User: The target is a YlbF family regulator from Clostridia: MNIYDTANKLATEIKQSEEYKEYKKIKEEINQNPELKEKINQFEMARQEMQKLMIKGGQPVEEKAKEIQDIYAKLIQNEKAKQYFDSEIKFSVMIADVNKIISEAIKDVIM

The starting design is a 78-residue minibinder: QRPITAREIARILQRFGGDRERFRPVLELIARSAEEIARRGRAPLSPEQRRALLDFAGNFGSRVIQFLVLYFIVLAAQ

A model of the two together, with the target as the first chain:
């Protein structure tokens, strides 16, 4: 088995994980609620703007941070949005663990 | 509907990252800084400490984790 076959198998196993299935299920449920989906999109767009402002430097990032915090605070009062954020985090942690395994194995040639 | 506090951010990050030894130093920094923010309204972060927080956030594709860490840095700098 070459490394590309192994990578495809890993991708398949990720898609069979509970973390992936839960994240996918809640995303589908949110897609069926246009108002909630729009608020989650507003959160993501504002977060992207904040990230860009922090890269540029010298910007009044505090105002953007308050804006995002207001959106976040309203979102987590909705149980579906909270489930979405929790499942996104769990999935991201699993992917971070997979990336760490690969990075650690090859760190002698990339560090 | 009140602003999320530094302590609440630390609790969330501990819940999802706290059983991983590789994150223990940065999660301890976050917990210590969250208490200082609660007591004094700010917590000075060295350039190395700020970089450690940003590196921690960079381990994840999570938009929520990235927001929480960025907002924590803003709270510390007040």

Where does it sit?

Expert: Every structure and outcome here is a prediction, with no binding measurements behind it. The binder's fourth helix lies against a helical surface that includes target Phe43, Arg47, Met54 and Tyr72. Its other helices meet the target stretch from Asp86 to Lys100.

User: What does F67S do in the first trial?

Expert: Binder Phe67, in helix 4, nestles among target Phe43, Arg47, Ile68, Gln69 and Tyr72. The substitution is predicted to be strongly deleterious. No reliable pose emerges, probably because serine leaves a largely hydrophobic pocket empty.

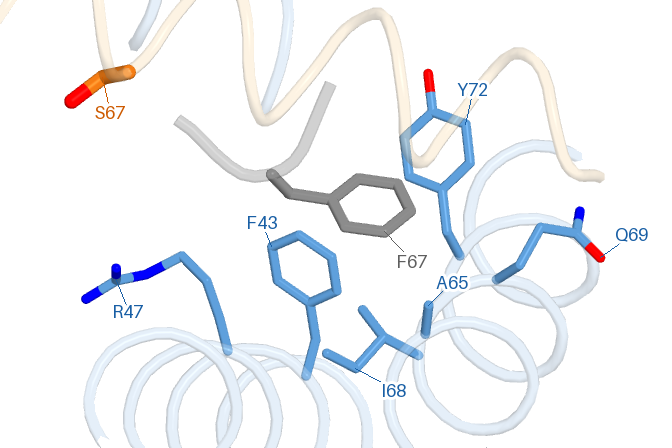
F67S overlaid on the earlier pose near target Phe43 and Tyr72, with the old side chain gray, the new one orange and target residues blue. In every panel, a dashed line is a polar contact in that particular model; some don't hold up in repeat predictions, and the text doesn't count them.

User: And Q1H?

Expert: Gln1, in the binder's opening loop, touches target Lys74. Predicted affinity is far lower with histidine. The binder cannot be placed with confidence, which that modest contact does not explain.

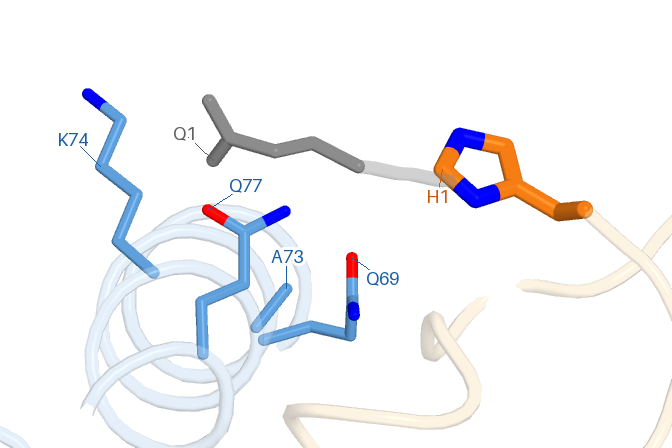
Q1H overlaid on the earlier pose near target Ala73, Lys74 and Gln77.

User: What about R63V?

Expert: Binder Arg63, in helix 4, forms salt bridges with target Glu44 and Glu88 and a hydrogen bond to Tyr84. The variant is a much poorer predicted binder, so the starting design stays. Its pose is uncertain; valine presumably lacks the reach and charge this acidic patch needs.

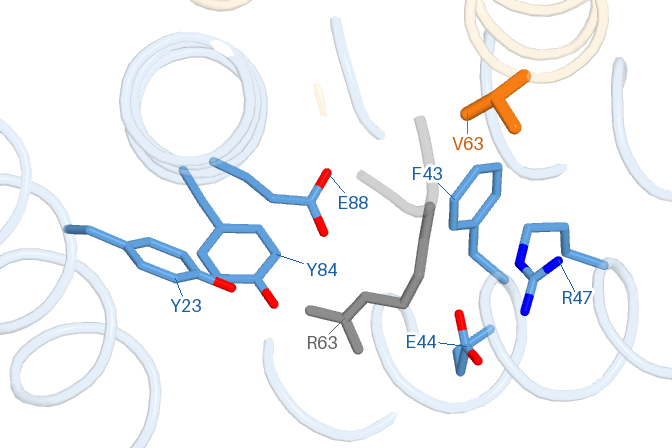
R63V overlaid on the earlier pose near target Glu44, Tyr84 and Glu88.

User: How does L70E fare?

Expert: Binder Leu70, in helix 4, rests on target Met50 and Met54. Predicted affinity is higher, making this the running best. Glutamate keeps both contacts and adds a salt bridge to target Arg47, suggesting that a polar tip suits this spot.

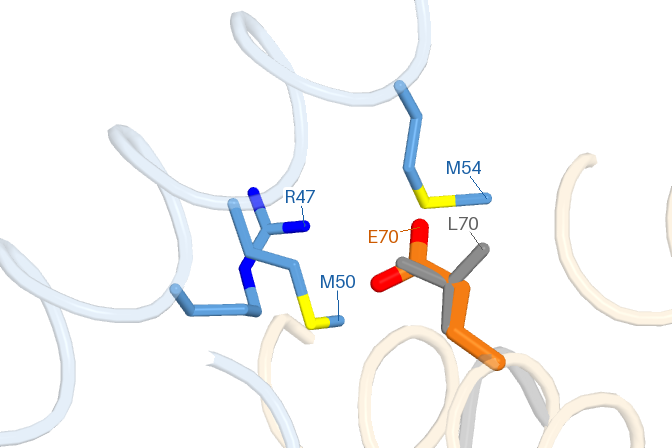
L70E with target Arg47, Met50 and Met54.

User: What happens with R20P?

Expert: Arg20, in a binder loop, touches target Val93 and pairs with Asp97. Proline is predicted to be highly deleterious and is dropped. There is no dependable pose, perhaps because the charge is gone and the loop is constrained.

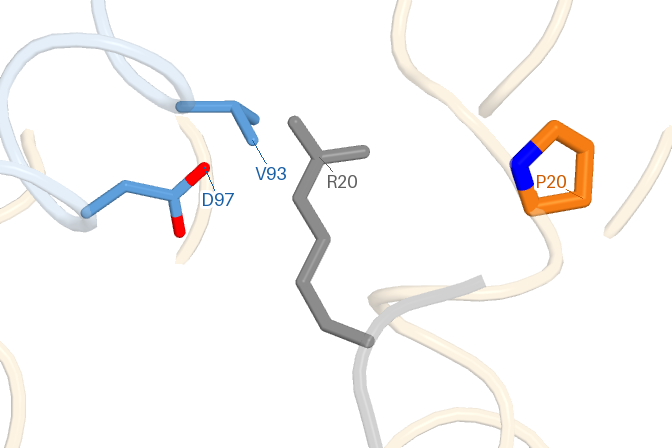
R20P overlaid on the earlier pose near target Val93 and Asp97.

User: And E70Y?

Expert: Binder Glu70 pairs with target Arg47 and touches Met50 and Met54. The substitution is predicted to be about neutral, so glutamate stays. Tyrosine lies against target Met50, Gln51 and Met54. The salt bridge thus seems replaceable, with broader packing possibly compensating.

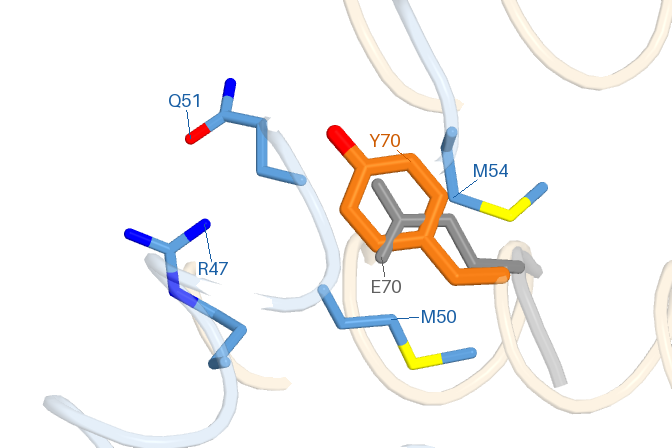
E70Y with target Arg47, Met50, Gln51 and Met54.

User: What does F16H do?

Expert: Binder Phe16, in helix 1, contacts target Asp86, Ile89 and Lys90. Histidine gives a better predicted binder and joins the running best. It still touches Ile89 and Lys90 and hydrogen-bonds to Asp86, so a polar ring probably fits this partly charged surface better. Binder Glu70 and Ile73 also gain contact with target Pro60.

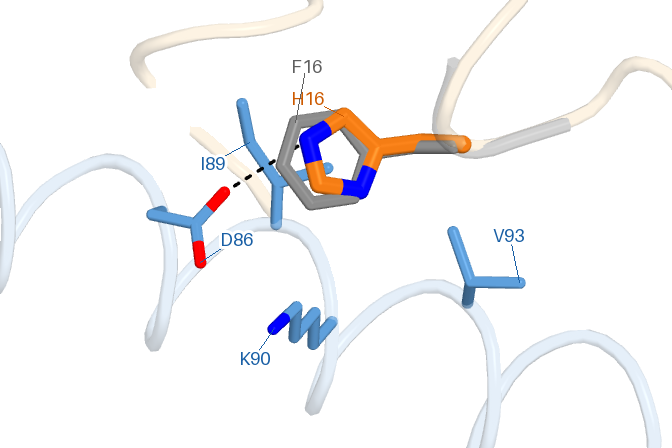
F16H with target Asp86, Ile89 and Lys90.

User: What about Q1H on this background?

Expert: Binder Gln1 now lies against target Ala73, Lys74 and Gln77. Predicted affinity is much lower, and glutamine stays. Histidine loses Lys74, while binder Val64 loses its packing and backbone hydrogen bond with target Glu88. Both trials disfavor histidine here, though the cause of the distant change is unclear.

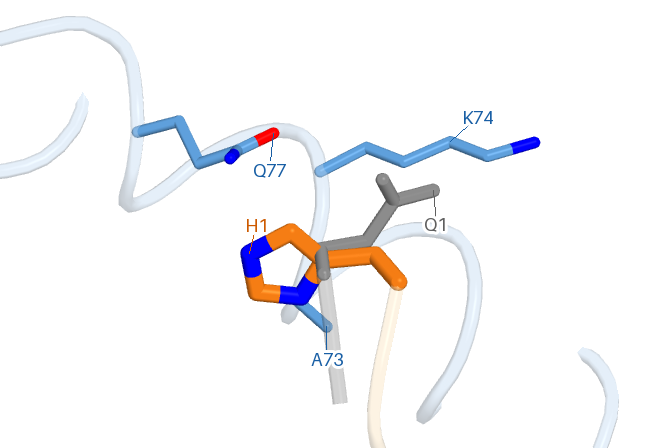
Q1H with target Ala73, Lys74 and Gln77.

User: How does F60V turn out?

Expert: Binder Phe60, in helix 3, covers target Ser92, Val93 and Ala96. Valine is predicted to be beneficial and is carried forward. It keeps Ser92 and Val93, while binder His16 gains packing against target Asp86, and binder Arg20 and Arg22 against target Asp97. The smaller side chain may let these neighbors settle closer.

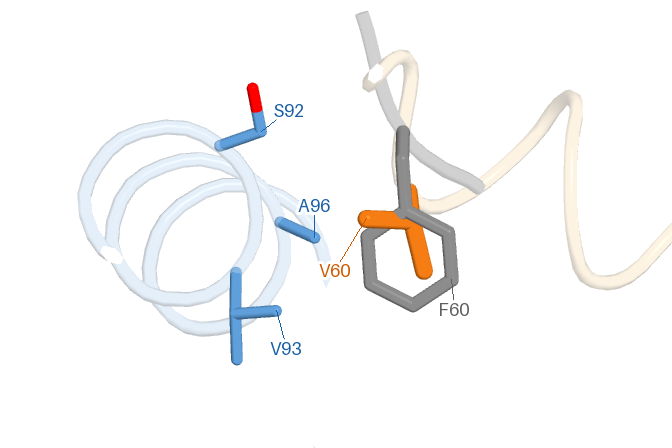
F60V with target Ser92, Val93 and Ala96.

User: And V64T?

Expert: Binder Val64, in helix 4, sits against target Phe85 and Ile89. Predicted affinity rises, giving a new running best. Threonine preserves that packing and makes side-chain and backbone hydrogen bonds to target Glu88. It likely helps by adding a hydroxyl while keeping valine's shape.

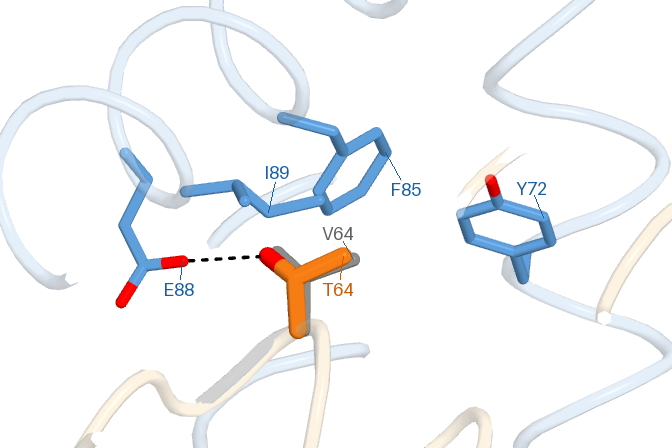
V64T with target Phe85, Glu88 and Ile89.

User: What does F67Q do?

Expert: Binder Phe67 is surrounded by target Phe43, Ile68, Gln69 and Tyr72. Glutamine makes a far poorer predicted binder and is discarded. The pose changes, with Gln67 touching target Arg47 and hydrogen-bonding to Glu88. As with serine, a polar side chain apparently cannot replace the ring.

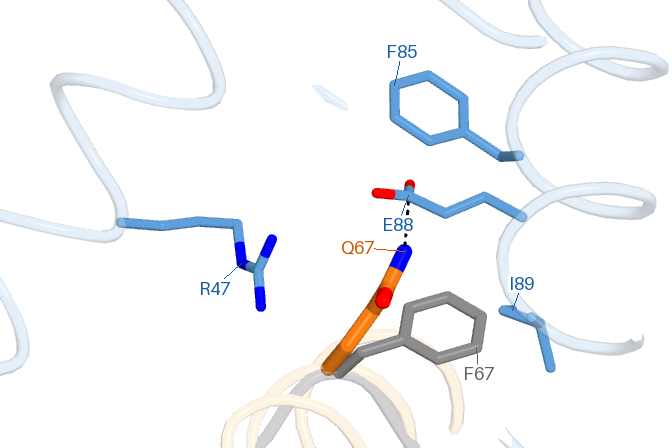
F67Q with the old binder overlaid on the new pose, near target Arg47 and Glu88.

User: What about R22I?

Expert: Binder Arg22, in helix 2, pairs with target Asp97 and touches Lys100. Predicted affinity is about unchanged, and arginine stays. Isoleucine keeps only Lys100, while binder Phe23 gains contact with target Val93. This salt bridge looks dispensable, perhaps because binder Arg20 also pairs with Asp97.

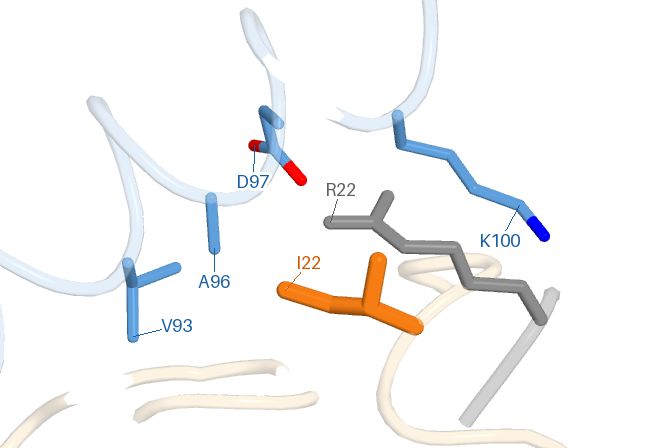
R22I with the old binder overlaid on the new pose, near target Asp97 and Lys100.

User: And R20I?

Expert: Binder Arg20 still touches target Val93 and pairs with Asp97. The substitution is predicted to be deleterious and is not kept. Isoleucine retains Val93 but loses the salt bridge. Together with the proline trial, this suggests that the charge matters here and that proline carries an extra backbone cost.

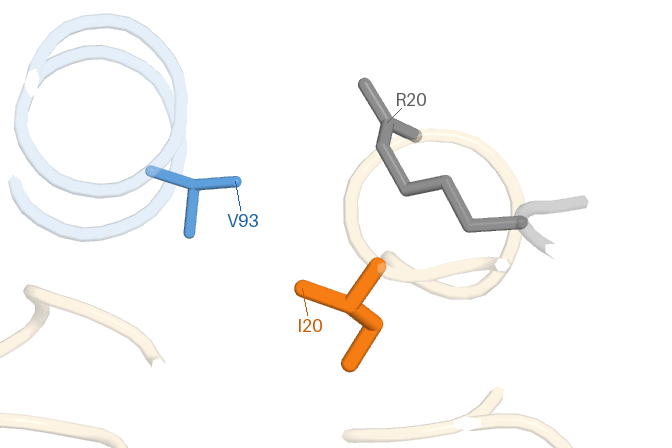
R20I with the old binder overlaid on the new pose, near target Val93.

User: How does Y71N fare?

Expert: Binder Tyr71, in helix 4, spans target Ala65, Lys66 and Gln69. Predicted affinity is lower, so tyrosine remains. Asparagine offers only a hydrogen bond to Gln69, which probably cannot repay the ring's lost packing.

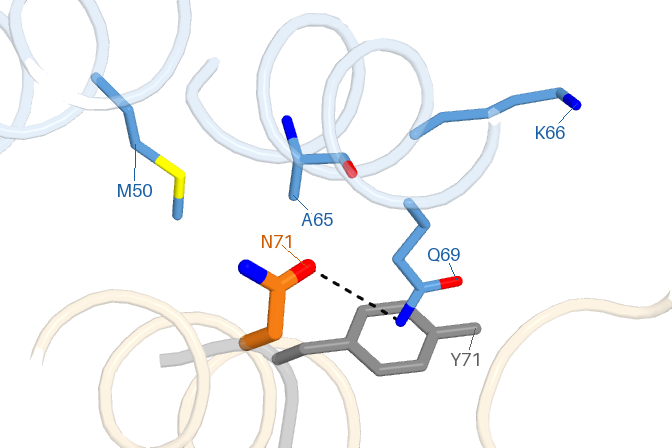
Y71N with target Ala65, Lys66 and Gln69.

User: What happens with T64Y?

Expert: Binder Thr64 touches target Phe85 and Ile89 and hydrogen-bonds to Glu88. Tyrosine is predicted to be strongly deleterious, leaving the running best unchanged. It reaches instead to target Phe43, Tyr72 and Gln69, and binder Gln1 loses its contacts. The ring seems too large for threonine's niche.

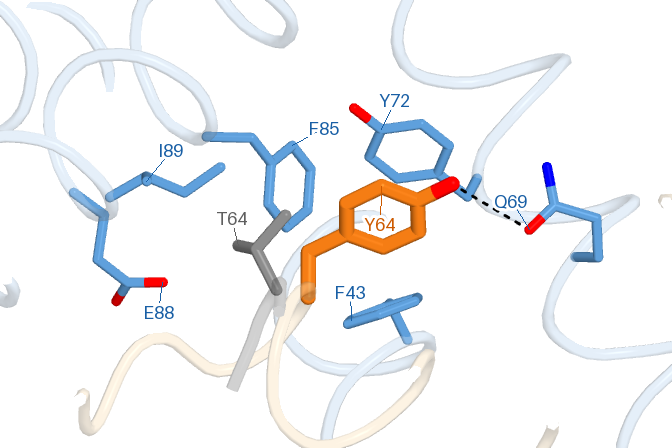
T64Y with target Phe43, Gln69, Tyr72, Phe85, Glu88 and Ile89.

User: And V60F?

Expert: Binder Val60 rests on target Ser92 and Val93. Restoring phenylalanine gives far lower predicted affinity, so valine stays. The ring touches only Val93, binder Arg15 loses its salt bridge to target Asp86, and binder His16 loses packing. Bulk here may hold helix 1 away from the target.

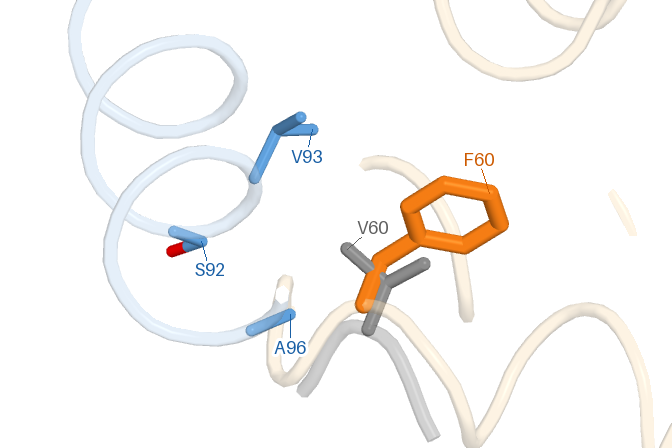
V60F with target Ser92, Val93 and Ala96.

User: Which design is best overall?

Expert: The one carrying F16H, F60V, V64T and L70E is a far better predicted binder than the start, with a confidently modelled interface. Its sequence is: QRPITAREIARILQRHGGDRERFRPVLELIARSAEEIARRGRAPLSPEQRRALLDFAGNVGSRTIQFLVEYFIVLAAQ

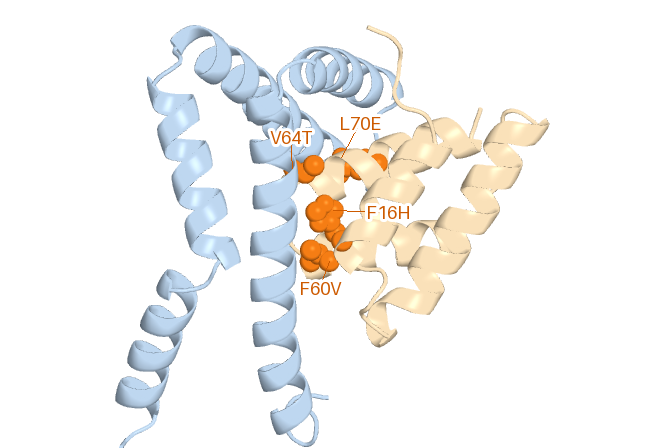
The final complex, with the target pale blue, the binder pale orange and the side chains from F16H, F60V, V64T and L70E as orange spheres.

User: What does this target want from a binder?

Expert: The predictions favor an interface built on binder helix 4: aromatic Phe67 against target Phe43 and Tyr72, positive Arg63 beside target Glu44, and the Tyr71 ring across target Ala65 and Gln69. Outside that helix, they favor keeping binder Gln1 and the salt bridge from binder Arg20 to target Asp97.

They also favor side chains that combine packing with a polar group: binder His16 by target Asp86, binder Thr64 by target Glu88, and glutamate or tyrosine at binder position 70. Binder position 60 prefers compact valine, while 22 tolerates isoleucine.

The binder changes to avoid are large rings at 60 or 64, smaller polar residues at 67 or 71, loss of arginine at 20 or 63, and histidine at 1.